Side-chain swaps in a nanobody against UPF0102 protein D3H65_14215

The target is UPF0102 protein D3H65_14215 from Bacteroidota.

Target sequence: MARHNETGKKGELLAADYLQQQGFTILHSNWRHQRYEIDIIATRGDILHFIEVKTRQSLSYGLPEESVTHKKIRSIVTAGVAFQYQYPAWKRVQYDVLSIVITGQETPEYLFIEDVYL

Starting nanobody, numbered sequentially along the chain: EVQLVESGGGVVQPGGSLRLSCAASGFTFSDYILYWYRQAAGIERELIAAIKVSGRIRYVDSVKGRFTISRDNSENTMYLQMNSLRAEDTGLYYCATLRLTDDEEYRLYWGQGTLVTVSS

Folding the sequences together gives this model.
Amino acid sequence: MARHNETGKKGELLAADYLQQQGFTILHSNWRHQRYEIDIIATRGDILHFIEVKTRQSLSYGLPEESVTHKKIRSIVTAGVAFQYQYPAWKRVQYDVLSIVITGQETPEYLFIEDVYL
Amino acid sequence: EVQLVESGGGVVQPGGSLRLSCAASGFTFSDYILYWYRQAAGIERELIAAIKVSGRIRYVDSVKGRFTISRDNSENTMYLQMNSLRAEDTGLYYCATLRLTDDEEYRLYWGQGTLVTVSS
Repeated sequence: MARHNETGKKGELLAADYLQQQGFTILHSNWRHQRYEIDIIATRGDILHFIEVKTRQSLSYGLPEESVTHKKIRSIVTAGVAFQYQYPAWKRVQYDVLSIVITGQETPEYLFIEDVYL
Repeated sequence: EVQLVESGGGVVQPGGSLRLSCAASGFTFSDYILYWYRQAAGIERELIAAIKVSGRIRYVDSVKGRFTISRDNSENTMYLQMNSLRAEDTGLYYCATLRLTDDEEYRLYWGQGTLVTVSS
């Protein structure tokens, strides 16, 4: 059982908690349909958010990841379109990245990058 | 060279107003998503406002009705008009943009920040 699975699972729990503190309602965690995967699907107001969670563990102080690959954005968008096809009542959508650094401290570092799709 | 330079921070009393500016060089503002973040002491940077390439604007709830984001593409400058300022608005204010690099990554670029202090 891989150590990255433990970091990823902790990261997903931290992400859900952080997003709820920010006023989101979590609809799905680890949504999967056919080949499509989305880490978190959540709402705030009338906007449906498709959120990629990036988590890493750091032995030293570090800042959250400030980038996301173009390929990853295209993947999330493709999966989000598949979701909307199944649930067409949602008209307003947004694609986001939540970066989390788990340190040796009690408090993780968060960077929420909203609206990454043009 | 890509640069973002914030200005307009200062000390103001509660209920007062400030207008922050973010001047860009090395790229064209209108082609990118633009953000204002703030960081109070002991807290992570938090998004407060964003403006998309389309001109669509987003605010977090704590600043809606008090803050107005805008841009002037001819001046390559973004603004944050802050009214009805409160003590909890104290912090370092950053502008940021999300840009596509030659390595096919969207990367977040930051200014150095401008300090806003709201105190009597």

All binding effects here are estimated from computed structures, and neither structures nor effects have been checked by experiment.

The first variant carries K52Q in the binder's CDR2, where lysine rests against target D115 and forms a salt bridge with it. Computed binding goes down, and the starting design remains the incumbent. The variant has no reliably modeled position on the target, but removing a positive charge beside an aspartate, with nothing to compensate, is a plausible cost.

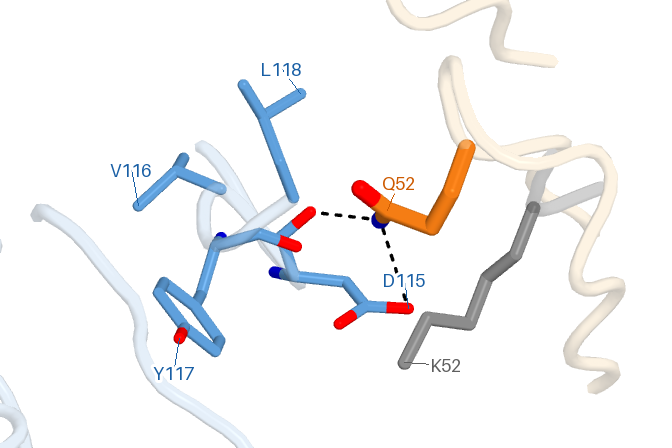
K52Q near target D115, V116, Y117 and L118, with the old side chain gray, the new one orange and target residues blue. Throughout, dashed lines are the polar contacts of just the one model drawn; the text counts only contacts that most of the models share.

Y106W enlarges a CDR3 tyrosine that lies against target H70 and I73 and shares a backbone hydrogen bond with target V68. The calculation strongly disfavors the swap. No dependable complex emerges, so it is only an inference that the bulkier indole fits poorly against these helix residues.

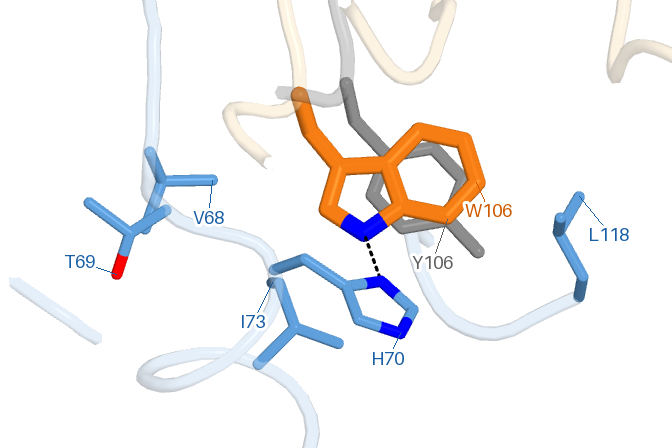
Y106W with target V68, T69, H70 and I73.

Y106L gives the same position, beside target H70 and I73, a smaller aliphatic side chain. This is predicted to be severely damaging, and the binder's placement becomes uncertain. Leucine is hydrophobic but lacks tyrosine's flat ring and polar tip, which suggests that hydrophobicity alone is insufficient here.

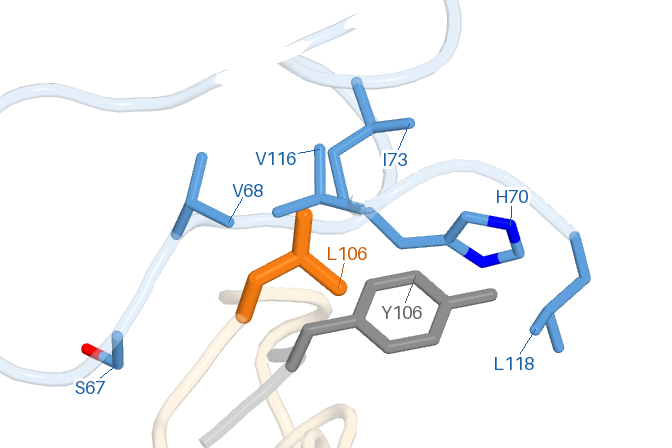
Y106L laid onto the earlier design's pose, near target V68, H70, I73 and V116.

Y106F keeps the ring that meets target H70 and I73 and removes only its hydroxyl. Computed binding falls sharply, again without a trustworthy pose. Together, the three swaps suggest a need for both tyrosine's shape and its hydroxyl, although the modeled contacts do not explain what the hydroxyl contributes.

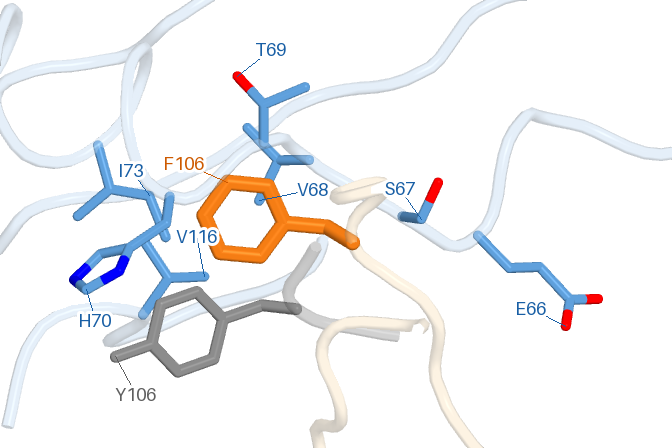
Y106F superimposed on the earlier design's pose, near target V68, T69, H70 and I73.

L108H changes a CDR3 leucine that touches target E66, L111 and I113 and makes a backbone hydrogen bond with that glutamate. The swap is predicted to diminish binding. The new contacts cannot be assigned with confidence, but a polar imidazole is probably a poorer partner than leucine for the two aliphatic target side chains.

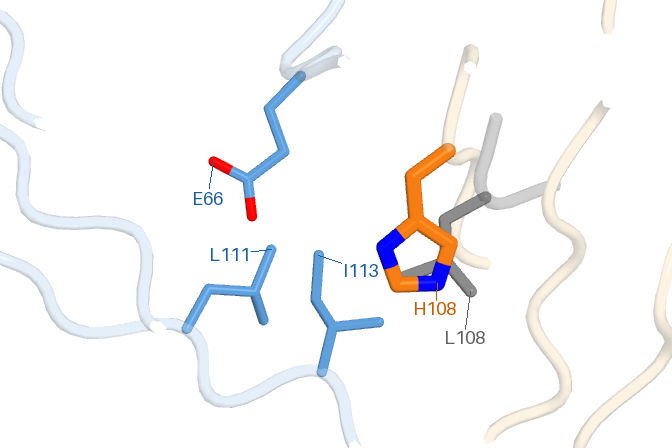
L108H beside target E66, L111 and I113.

K52P and R58K come together in CDR2. The lysine pairs with target D115, while the arginine forms a salt bridge with target E114 and sits near the like charge of target R44. The pair is heavily disfavored, and the model settles on no clear arrangement. Proline removes a charge and constrains the backbone, and lysine offers fewer hydrogen bonds than arginine, so either swap could be responsible.

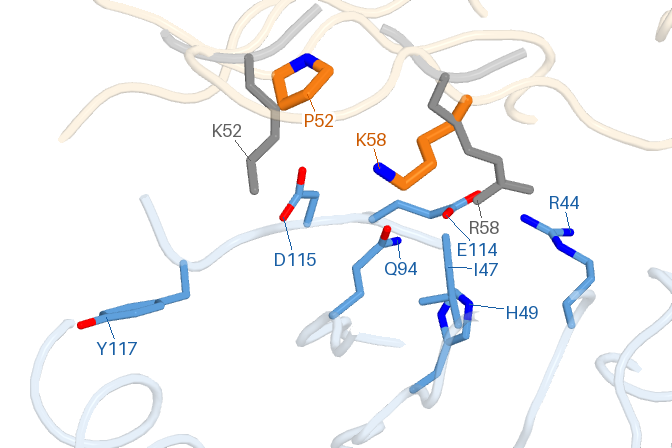
K52P and R58K with target R44, Q94, E114 and D115.

R99L replaces a CDR3 arginine that has no consistent contact with the target. Computed binding goes up, and this variant becomes the incumbent. Leucine makes no consistent contact either, so the interface offers no direct explanation. An effect on the loop's conformation or net charge is possible.

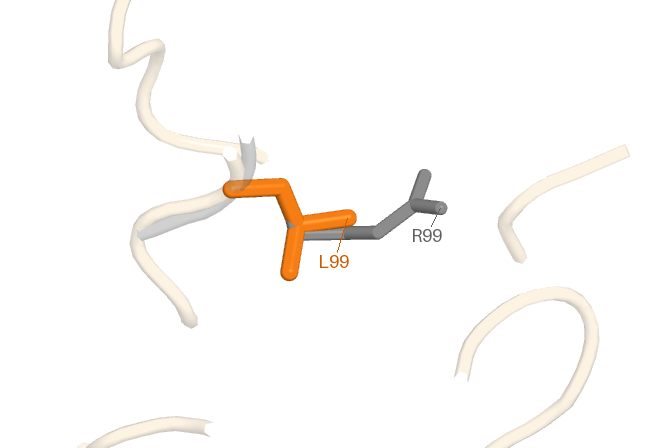
R99L, with no target residue close enough to be drawn.

On that background, K52Y is combined with E105Q. In the incumbent, binder K52 hydrogen-bonds to target Q94 as well as pairing with target D115. Binder E105, in CDR3, hydrogen-bonds to target S67 and leans on both it and target T69. The combination is predicted to diminish binding greatly and yields no reliable geometry. Two charges disappear and a bulky ring arrives at once, so their effects cannot be separated.

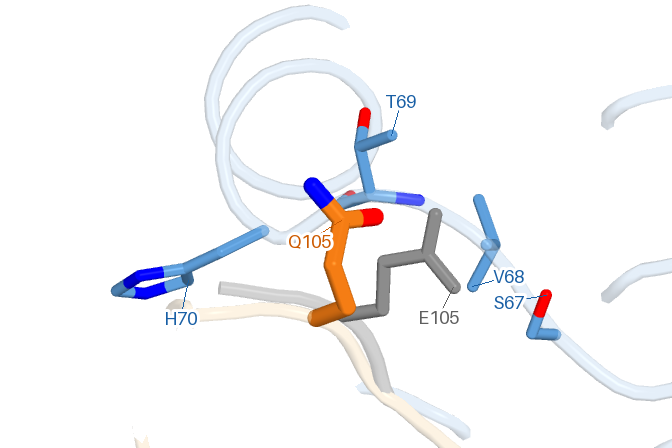
E105Q laid onto the earlier design's pose, beside target S67, V68, T69 and H70.

L98F puts an aromatic ring in place of a CDR3 leucine that contacts target I113 and V116. The swap is predicted to be advantageous and joins R99L in the incumbent. Phenylalanine keeps both contacts and also reaches target V68, probably filling this hydrophobic patch more completely.

The surroundings adjust too. Binder Y35 now meets target I113, binder Y94 meets target L63, and binder W110 hydrogen-bonds to the backbone of target P64. Binder E44 is no longer close to the like charge of target E109, while binder I33 and E105 lose their packing against target L118 and S67, respectively.

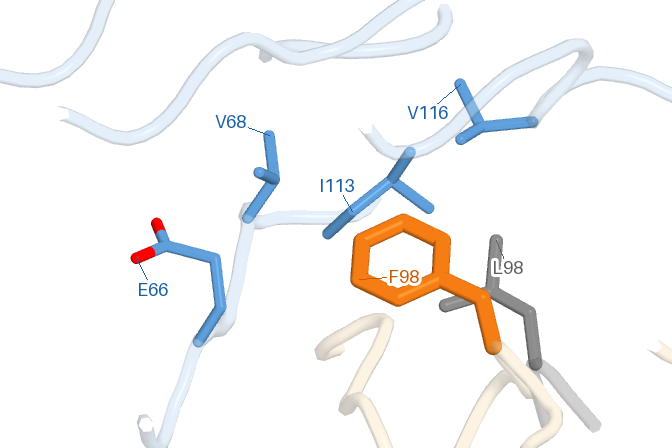
L98F among target E66, V68, I113 and V116.

F98V exchanges that ring, which spans target V68, I113 and V116, for a short branched side chain. The calculation disfavors it, so phenylalanine stays. Valine only grazes target I113 and V116, and the contacts just gained by binder Y35, Y94 and W110 vanish. Binder W110 engages target E66 instead, and binder Y106 touches target V116. Both smaller residues fare worse than phenylalanine, supporting the idea that reach across this patch matters.

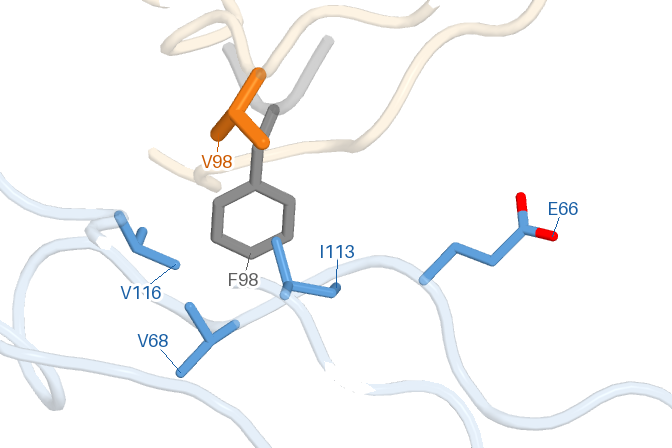
F98V among target E66, V68, I113 and V116.

I33L moves the branch point of a CDR1 side chain that now rests on target D115. Computed binding drops relative to the incumbent. Leucine keeps that contact and adds target L118, while binder R58 stops packing against target E114. The altered shape may disturb its neighbors, though the contacts give no firm explanation. An added contact need not improve a design.

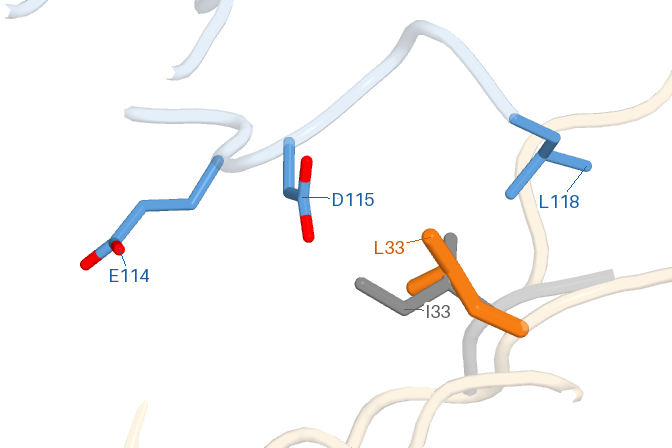
I33L near target E114, D115 and L118.

Y32W in CDR1 is paired with R107N in CDR3. The tyrosine lies against target L118, and the arginine only brushes target E66 and S67. Together they are predicted to be very damaging, and the binder can no longer be placed with confidence. The larger ring might crowd its site, or asparagine might alter CDR3, but neither swap is tested alone.

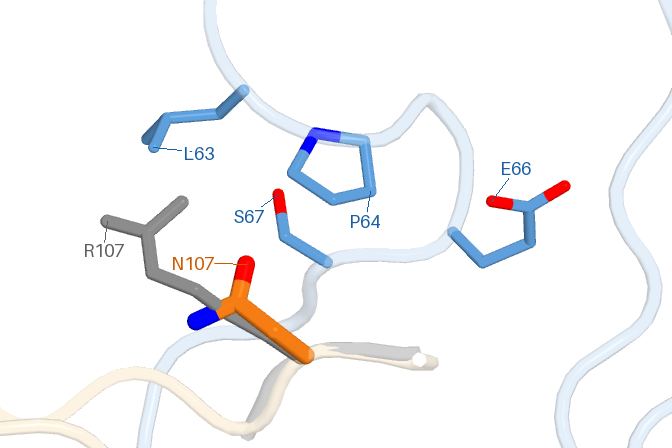
R107N near target L63, P64, E66 and S67.

Y35H alters a CDR1 tyrosine that touches target I113 and hydrogen-bonds to the backbone of target E114. This variant is disfavored by the calculation. Histidine bonds to the backbones of target E114 and D115 but gives up the packing. Binder Y37, in the framework, loses its contact with target L111 and its hydrogen bond to the backbone of target F112. Binder K52 trades packing on target D115 for a bond to the backbone of target Y117, and binder I33 regains target L118. The shorter ring seems to gain polar contacts at the expense of the fit along the target strand.

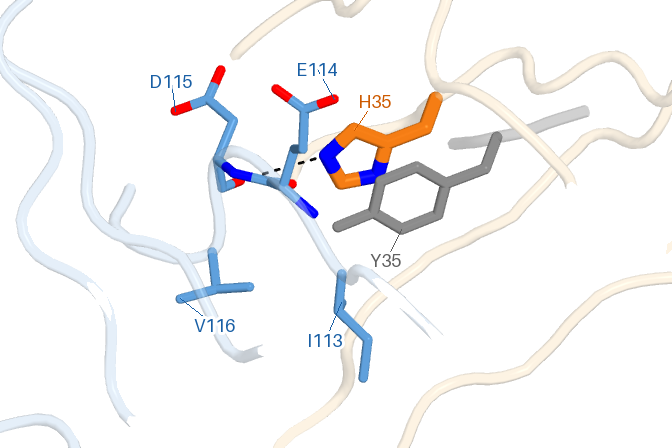
Y35H beside target I113, E114, D115 and V116.

E105G removes the CDR3 side chain at a position that hydrogen-bonds to target S67. Computed binding goes down steeply, with no well-defined complex. Losing that bond may contribute, but glycine also makes the backbone more flexible. This could loosen a stretch where binder E104 and Y106 pair with the target's main chain.

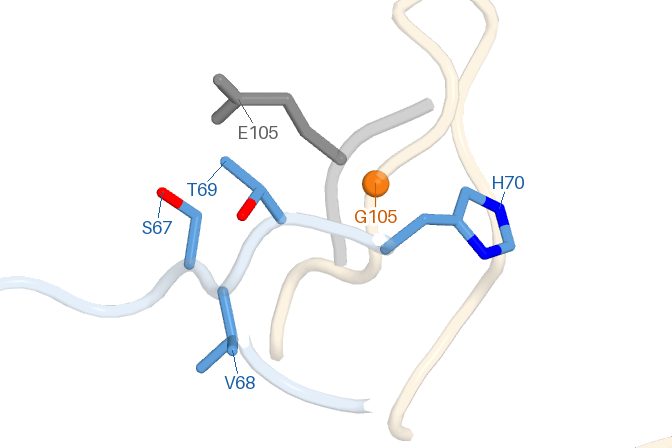
E105G beside target S67, V68, T69 and H70.

I33T and E105I are made together, replacing the isoleucine that rests on target D115 and the glutamate bonded to target S67. The pair is predicted to boost binding, and both swaps enter the incumbent. Threonine hydrogen-bonds to target D115, while the new isoleucine only skims target S67 through H70. Binder F98 gains contact with target S67, binder K52 loses its salt bridge to target D115, and binder R58 loses its packing on target E114. Threonine's hydroxyl may suit the aspartate, and a beta-branched residue at binder position 105 may keep the backbone extended where glycine would not. Neither swap can be credited alone.

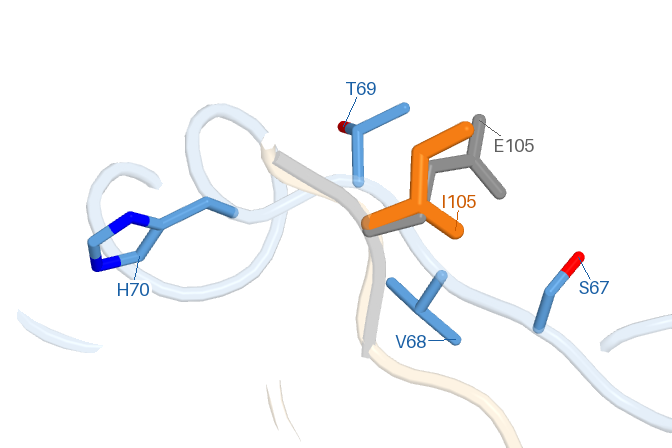
E105I beside target S67, V68, T69 and H70.

L100Y introduces a phenol ring where a CDR3 leucine contacts target H70. The calculation disfavors it by a wide margin, and leucine is retained. Tyrosine still touches the histidine and binder R58 regains its packing on target E114, but binder E104 loses a hydrogen bond to target H70. The larger ring may upset the arrangement around that histidine, although these modest changes do not fully explain so large an effect.

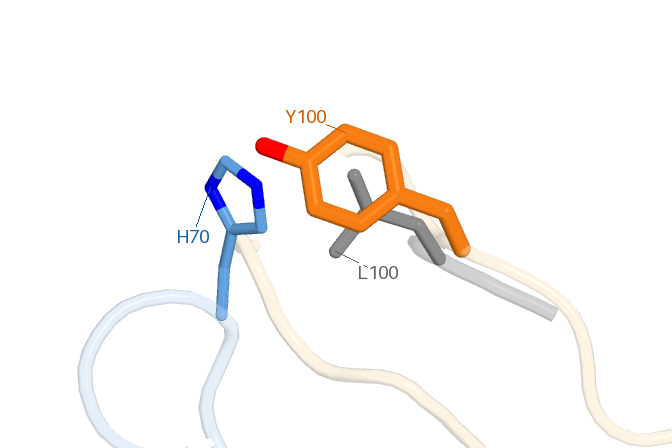
L100Y beside target H70.

The best design overall carries I33T, L98F, R99L and E105I. Its predicted binding is far better than that of the starting nanobody, and its interface is modeled with confidence.

Final sequence: EVQLVESGGGVVQPGGSLRLSCAASGFTFSDYTLYWYRQAAGIERELIAAIKVSGRIRYVDSVKGRFTISRDNSENTMYLQMNSLRAEDTGLYYCATFLLTDDEIYRLYWGQGTLVTVSS

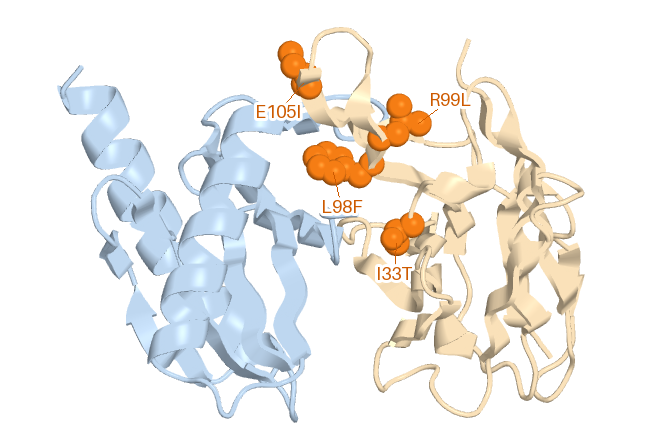
The whole final complex, with the target pale blue, the binder pale orange and the side chains that differ from the start as orange spheres.

The predictions favor a binder whose CDR3 runs along the target's main chain, with binder E104, Y106 and L108 making backbone hydrogen bonds to target H70, V68 and E66, respectively. Among the residues tried in this loop, they prefer tyrosine at 106, leucine at 100 and 108, and phenylalanine at 98 to cover target V68, I113 and V116. Leucine is also preferred to arginine at binder position 99, despite making no steady contact.

Along target L111 to D115, the favored arrangement uses binder Y35 and Y37 for both packing and hydrogen bonds to the target backbone. It keeps binder K52 beside target Q94 and D115, even without the salt bridge, and binder R58 paired with target E114. Binder T33 and I105 are favored as a pair. The binder's framework residues R45, Y94 and W110 cover the target loop at L63 and P64, though alternatives there are untested.

The calculations argue against shrinking binder position 98, placing histidine at 35 or 108, or using leucine at 33, glutamine at 52, tyrosine at 100 or glycine at 105. At binder Y106, even removing the hydroxyl carries a large predicted cost.